Mutations in a minibinder against a Komagataeibacter rhaeticus flavin reductase family protein

The binder covers a surface of helices, strands and loops on its target, a flavin reductase family protein from Komagataeibacter rhaeticus, where nonpolar patches lie among polar and charged side chains. All structures described here, and all gains, losses or unchanged levels of stability, are estimated by computation rather than measured.

Target sequence: MDKSFREAMSRLASGVCIVATDGVAGRAGATLTSVTSVTDSPGTVLLCLNRNSMSLPAILGNGVLSINILAQTHRPISDCFASPIRHEEKFRNGIWTFSTGRCPALEGSLATLQCSIASSVESGSHTVMFCTVNEIDLHDAPAQPLIYFSRGYVNNQPQT

Starting binder, 69 residues: MTLRELLEEAREALEDEGQRLFIEGVLQRPEVFALMEAAYEETGDILEALDEVAYQTTDFHFFAKRFRR

Initially, the binder's second helix lies against target Cys80, Ser83, Pro84 and Ile85, and its fourth helix meets target Arg6 and Asn50. The following binder loop, Asp59 to Phe63, reaches target Thr31, Thr33, His126 and Tyr148. Each design adds several mutations to the template, the best binder so far.

Design 1 combines Glu31Lys, Thr57Ile, Phe62Arg and Arg66Asn and is predicted to stabilize the complex. In a shifted pose, binder Ile57 packs against target Asn52 and Pro84, where threonine made only glancing contacts. Loop residue 62 leaves target Phe5 and Met9 to hydrogen-bond with the backbone of target Ala82. Arg66Asn removes a positive charge beside target Arg151, while binder Lys31 has no lasting contact. Better packing and less repulsion may both contribute, and this design becomes the template.

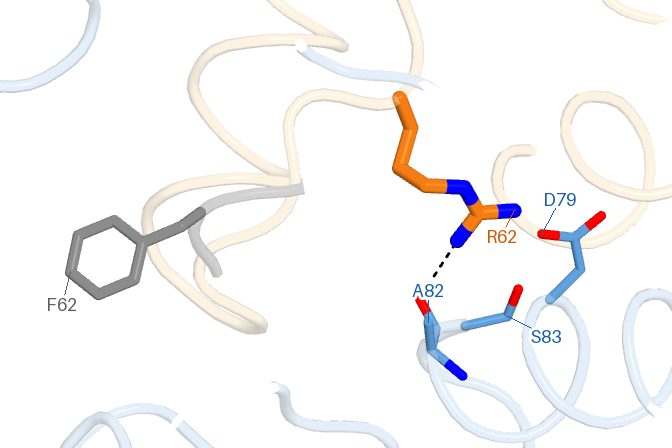
Phe62Arg near target Asp79, Ala82 and Ser83, with the old binder laid onto the new pose, the old side chain gray, the new one orange and target residues blue. In every panel, a dashed line is a polar contact in that particular model; the text follows the consensus of the predictions, so the two can differ.

Design 2, with Leu21Tyr, Tyr55Trp, Phe67Tyr and Arg69Tyr, is predicted to destabilize the complex relative to this new template. In the binder's second helix, Tyr21 keeps target Ile85 but trades packing on target Cys80 for a hydrogen bond to Asn93, possibly a poor exchange. Binder Trp55 still rests on target Arg6, and the other two tyrosines make no steady contact.

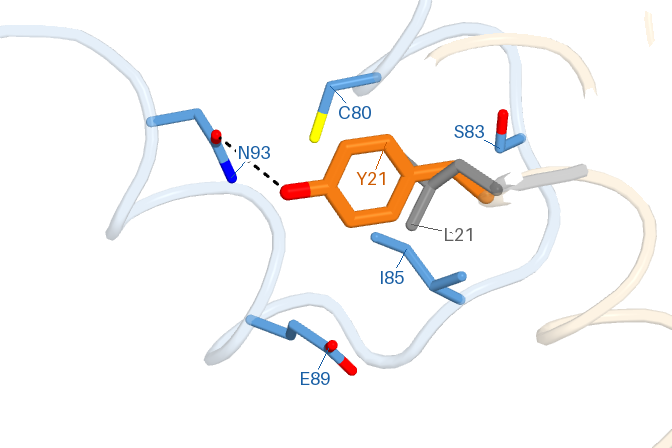
Leu21Tyr beside target Cys80, Ile85 and Asn93.

In design 3, Ile23Val, Arg29Glu and Phe63Leu are predicted to destabilize the complex. Binder loop residue 29 keeps target Met54 but loses Pro84, and binder Val23 stays off the interface. Binder Leu63 gains packing on target Thr33 and Tyr148, but the pose shifts and binder Asp59 loses its hydrogen bonds to target Asn50 and His126, which may outweigh that gain.

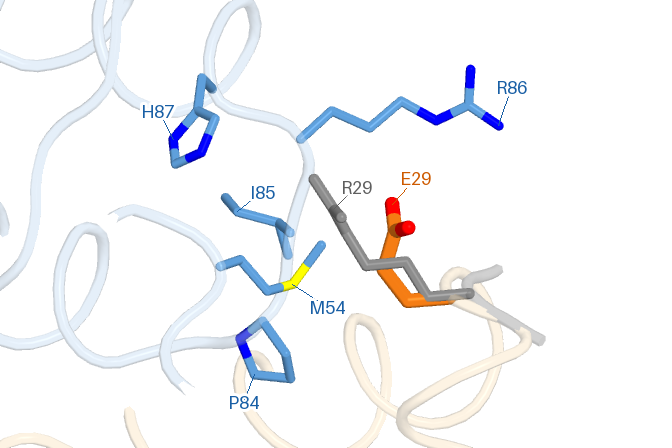
Arg29Glu beside target Met54 and Pro84.

Design 4 carries Arg29Asp, Val32Leu, Arg62Ile and Arg69Asn and is predicted to destabilize the complex. The binder's short Asp29 only grazes target Met54, and its Ile62 side chain cannot hydrogen-bond to target Ala82. Nothing obvious compensates, since binder Leu32 meets target Pro84 as valine did and binder position 69 remains free.

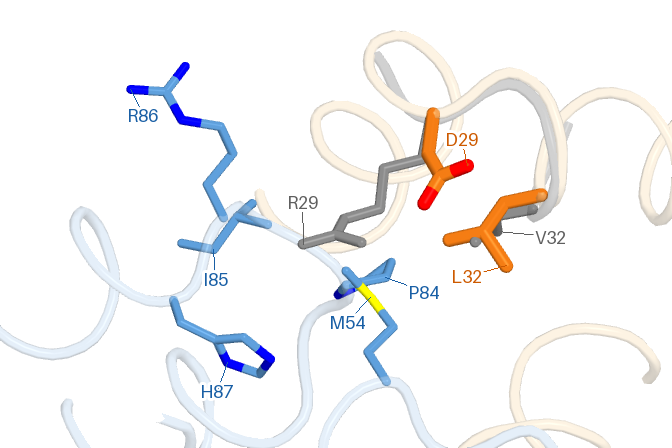
Arg29Asp and Val32Leu near target Met54 and Pro84.

Design 5 introduces Leu21Pro, Asp59Gly, Phe60Glu and Phe67Met, which are predicted to destabilize the complex strongly. Binder Phe60 had packed against target Thr31, Leu32, Thr33 and Tyr148, whereas glutamate holds only Thr33. Binder Gly59 loses the hydrogen bonds to target Asn50 and His126. Binder Pro21, a poor helix former, gives up packing on target Cys80 and Ile85, while Phe67Met costs only a faint contact.

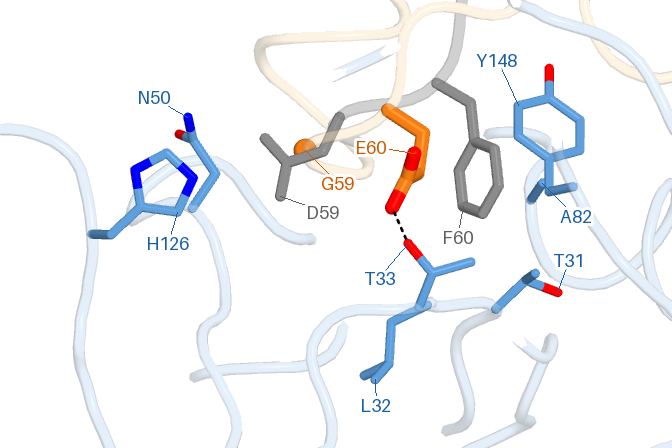
Phe60Glu and Asp59Gly among target Thr33, Asn50, His126 and Tyr148.

The charge reversals of design 6, Glu24Lys, Arg29Glu and Lys65Glu, are predicted to destabilize the complex. This is despite new salt bridges from binder Lys24 to target Glu89 and from binder Glu65 to target Arg151. The pose shifts, and packing on target Ala82, Ser83 and Pro84 by binder residues 58, 22 and 29 is lost, perhaps costing more than the charge pairs return.

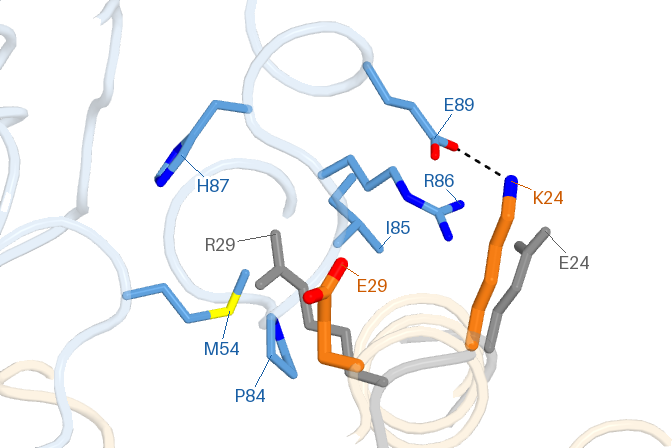
Arg29Glu and Glu24Lys near target Met54, Pro84 and Glu89.

With Asp16Leu, Val26Ala, Tyr55Phe and Arg62Ile, design 7 is predicted to destabilize the complex. Asp16Leu removes a like charge near target Asp79, and contacts at binder positions 26 and 55 persist. However, binder Ile62 again lacks the hydrogen bond to target Ala82, and the binder's second helix loses packing on target Ser83 and Ile85, either of which could be responsible.

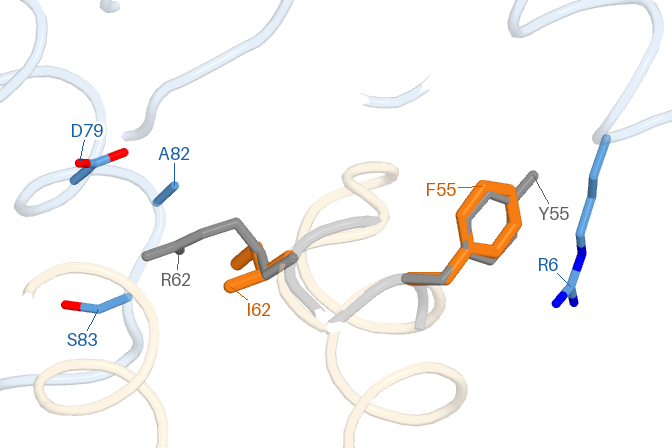
Arg62Ile and Tyr55Phe with target Arg6, Asp79 and Ala82.

Design 8 contains Val32Gln, Phe60Asn and Arg69Lys and is predicted to destabilize the complex. Binder Asn60 hydrogen-bonds to target Thr33 and touches Ser34 in a shifted pose, but a small amide probably cannot replace the broad packing of an aromatic ring. Binder Gln32 still meets target Pro84, and binder Lys69 finds no partner.

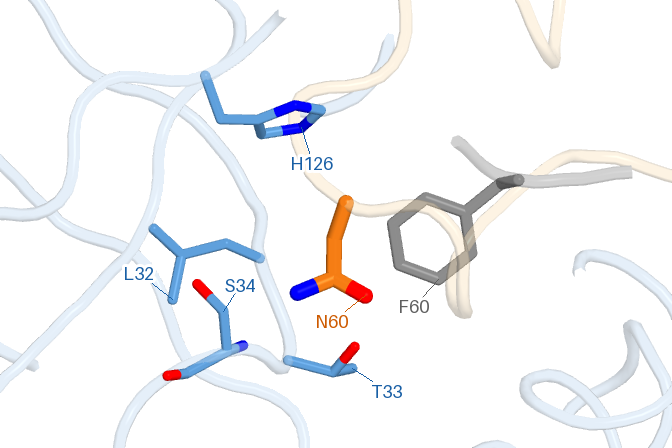
Phe60Asn near target Leu32, Thr33 and Ser34, with the old binder laid onto the new pose.

In design 9, Leu21Asn, Thr58Asp and Arg62Val are predicted to destabilize the complex greatly. Polar Asn21 on the binder no longer packs against target Cys80 and Ile85. Binder residues 58 and 62 both leave target Ala82, forming backbone hydrogen bonds to target Asn50 and Tyr148 instead. The pose moves and binder Asp59 loses its bonds to target Asn50 and His126, so the damage appears widespread.

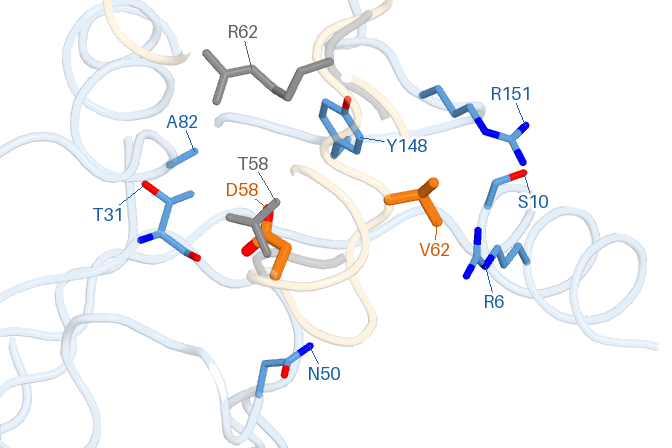
Arg62Val and Thr58Asp near target Asn50, Ala82 and Tyr148, with the old binder laid onto the new pose.

Design 10 combines Asp16His, Gly25Tyr and Asp59Phe and is predicted to destabilize the complex severely. The binder cannot be placed reliably, so its new contacts are unknown. In the template, Gly25 lies close to target Pro84 and Ile85, where a ring may not fit, and Asp59 makes hydrogen bonds that a phenylalanine side chain cannot.

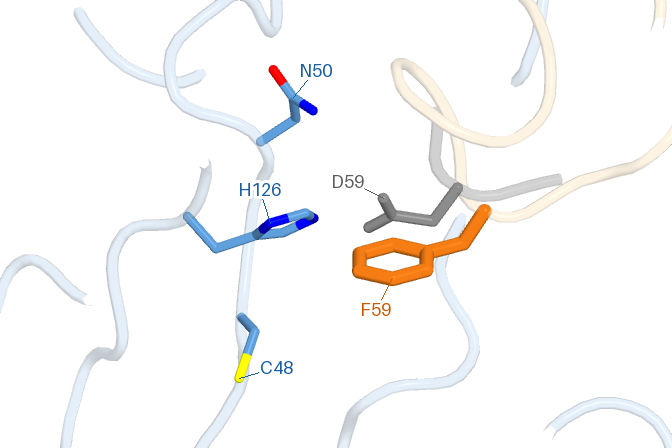
Asp59Phe with target Cys48, Asn50 and His126.

Arg29His, Ile57Glu and Asp59Asn, in design 11, are predicted to destabilize the complex. Binder Glu57 abandons the isoleucine's packing on target Asn52 and Pro84, suggesting that this spot suits a nonpolar group. Binder Asn59 keeps target His126 but loses Asn50, and binder His29 retains only target Met54.

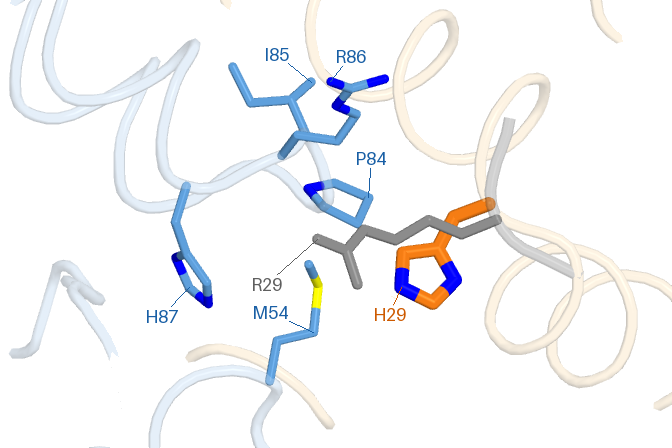
Arg29His beside target Met54 and Pro84.

Design 12 carries Leu21Met, Gln56His and Phe60Ala and is predicted to destabilize the complex strongly. Binder Met21 and His56 preserve the contacts of their predecessors. Binder Ala60 still touches target Tyr148 but no longer reaches Thr31, Leu32 or Thr33. The missing ring is the likeliest cause, although it is not tested alone.

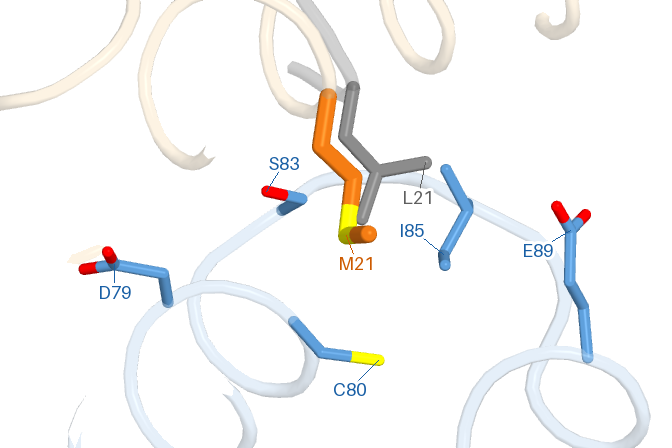
Leu21Met beside target Cys80 and Ile85.

Design 13, with Leu21Pro, Gly25Leu, Gln56Val and Phe60Tyr, is predicted to destabilize the complex greatly. No dependable pose emerges to explain this. Proline may distort the binder's second helix where it covered target Cys80 and Ile85, and leucine in place of glycine may crowd target Pro84.

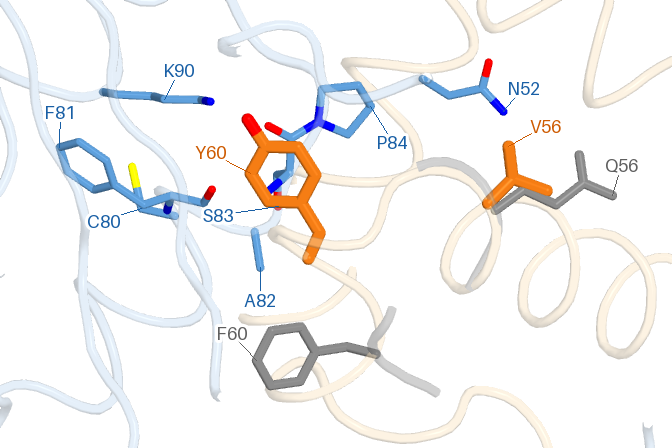
Phe60Tyr and Gln56Val with target Asn52, Ala82 and Pro84, the variant laid onto the template's pose.

In design 14, Gly18Asn, Gly25Tyr, Gln56His and His61Tyr are predicted to destabilize the complex severely. The binder's placement is again uncertain. Its two glycines had lightly touched the target between Asp79 and Ile85, so larger residues could push the second helix away. Whether binder position 61 keeps its contacts with target Tyr148 and Arg151 is unknown.

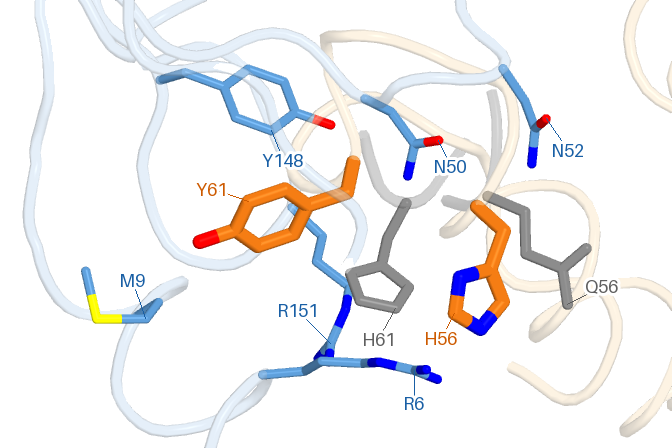
Gln56His and His61Tyr with target Asn50, Asn52, Tyr148 and Arg151.

Design 15 introduces Gly25Phe, Ile57His and Phe67Trp and is predicted to destabilize the complex strongly. Like every design that enlarges binder Gly25, it yields no trustworthy pose, which supports the inference that space near target Pro84 and Ile85 is tight. Replacing binder Ile57, which also packed on target Pro84, may add to the cost.

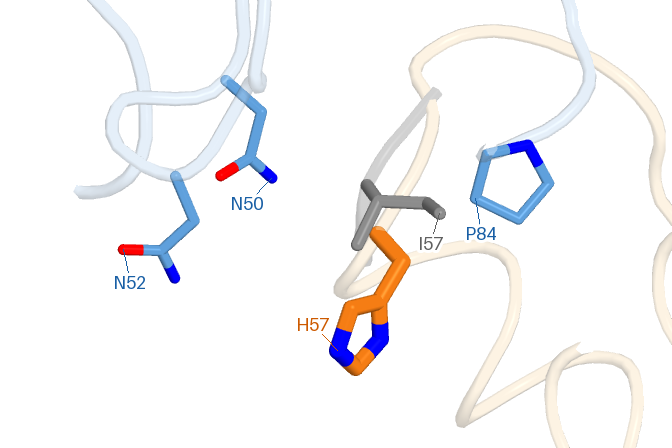
Ile57His with target Asn50, Asn52 and Pro84.

With Tyr55Phe, Ile57Asn, Arg62His and Asn66His, design 16 is predicted to destabilize the complex greatly. The pose shifts, and binder Asn57 takes up a hydrogen bond to the backbone of target Ala82 while binder residue 62 loses its own. The isoleucine's packing on target Asn52 and Pro84 disappears, plausibly a costly loss. Contacts at binder positions 55 and 66 change little.

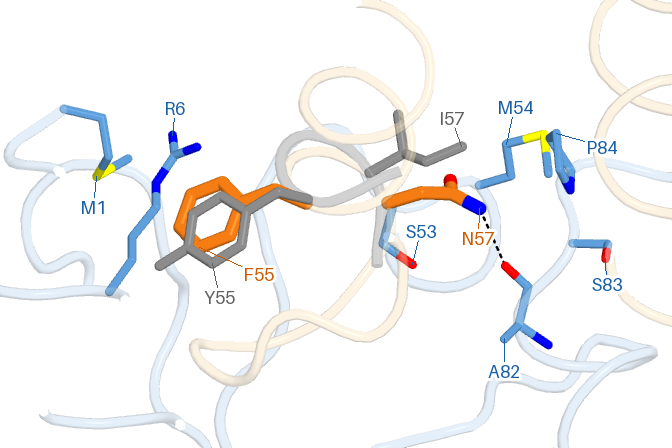
Ile57Asn and Tyr55Phe with target Arg6, Ala82 and Pro84.

Design 17 combines Arg29Glu, Lys65Glu and Phe67Leu and is predicted to stabilize the complex. Binder Glu29 keeps target Met54 but loses Pro84, and Glu65 and Leu67 in the binder's fifth helix have no persistent partner, so the contacts do not explain the gain. Both glutamates also occur in design 6, which suggests that the accompanying mutations matter. All three mutations are carried forward.

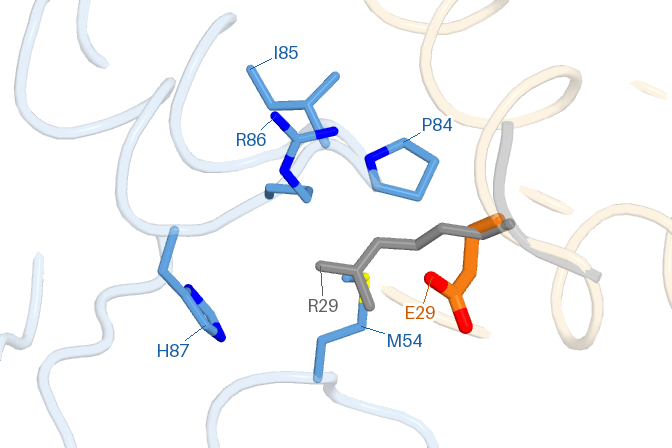
Arg29Glu near target Met54, Pro84 and Arg86.

Design 18 adds Val26Leu, Tyr55Met and His61Phe to this new template and is predicted to destabilize the complex strongly. The mutated sites offer little explanation: Leu26 still grazes target Pro84, Met55 rests on target Arg6, and Phe61 keeps target Tyr148 and Arg151. Elsewhere, binder Gln56 loses its backbone hydrogen bond to target Asn52, and binder Phe22 exchanges packing on target Ser83 for a backbone hydrogen bond.

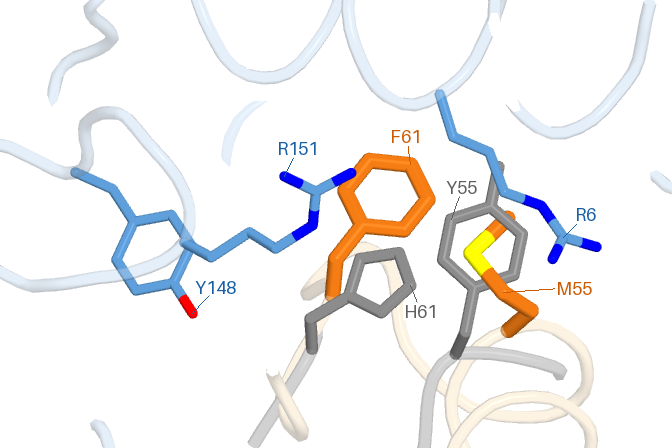
His61Phe and Tyr55Met with target Arg6, Tyr148 and Arg151.

The best binder overall is design 17, which is predicted to form a far more stable complex than the starting binder. It carries Arg29Glu, Glu31Lys, Thr57Ile, Phe62Arg, Lys65Glu, Arg66Asn and Phe67Leu.

Final sequence: MTLRELLEEAREALEDEGQRLFIEGVLQEPKVFALMEAAYEETGDILEALDEVAYQITDFHRFAENLRR

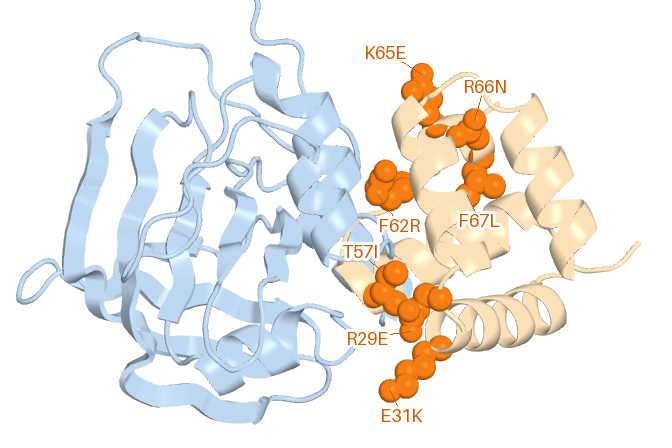
The whole final complex, with the target pale blue, the binder pale orange and side chains that differ from the start as orange spheres.

Because the mutations come in groups, the preferences at single positions are inferences. The predictions favor an interface centered on binder residues 57 to 62. Nonpolar Ile57 sits against target Asn52 and Pro84, the Asp59 carboxylate hydrogen-bonds to target Asn50 and His126, and the Phe60 ring covers target Thr31 to Thr33 and Tyr148. The binder's long, positive Arg62 reaches the backbone of target Ala82 and, in the final model, forms a salt bridge with target Asp79. On the binder's second helix, they favor an aliphatic Leu21 against target Cys80 and Ile85, and glycine at position 25.

The predictions disfavor bulk at binder position 25, proline at 21, small or polar replacements for Phe60, polar residues at 57, and loss of the hydrogen-bonding side chains at 59 and 62. New salt bridges or hydrogen bonds are not expected to help reliably when existing packing is lost along the way.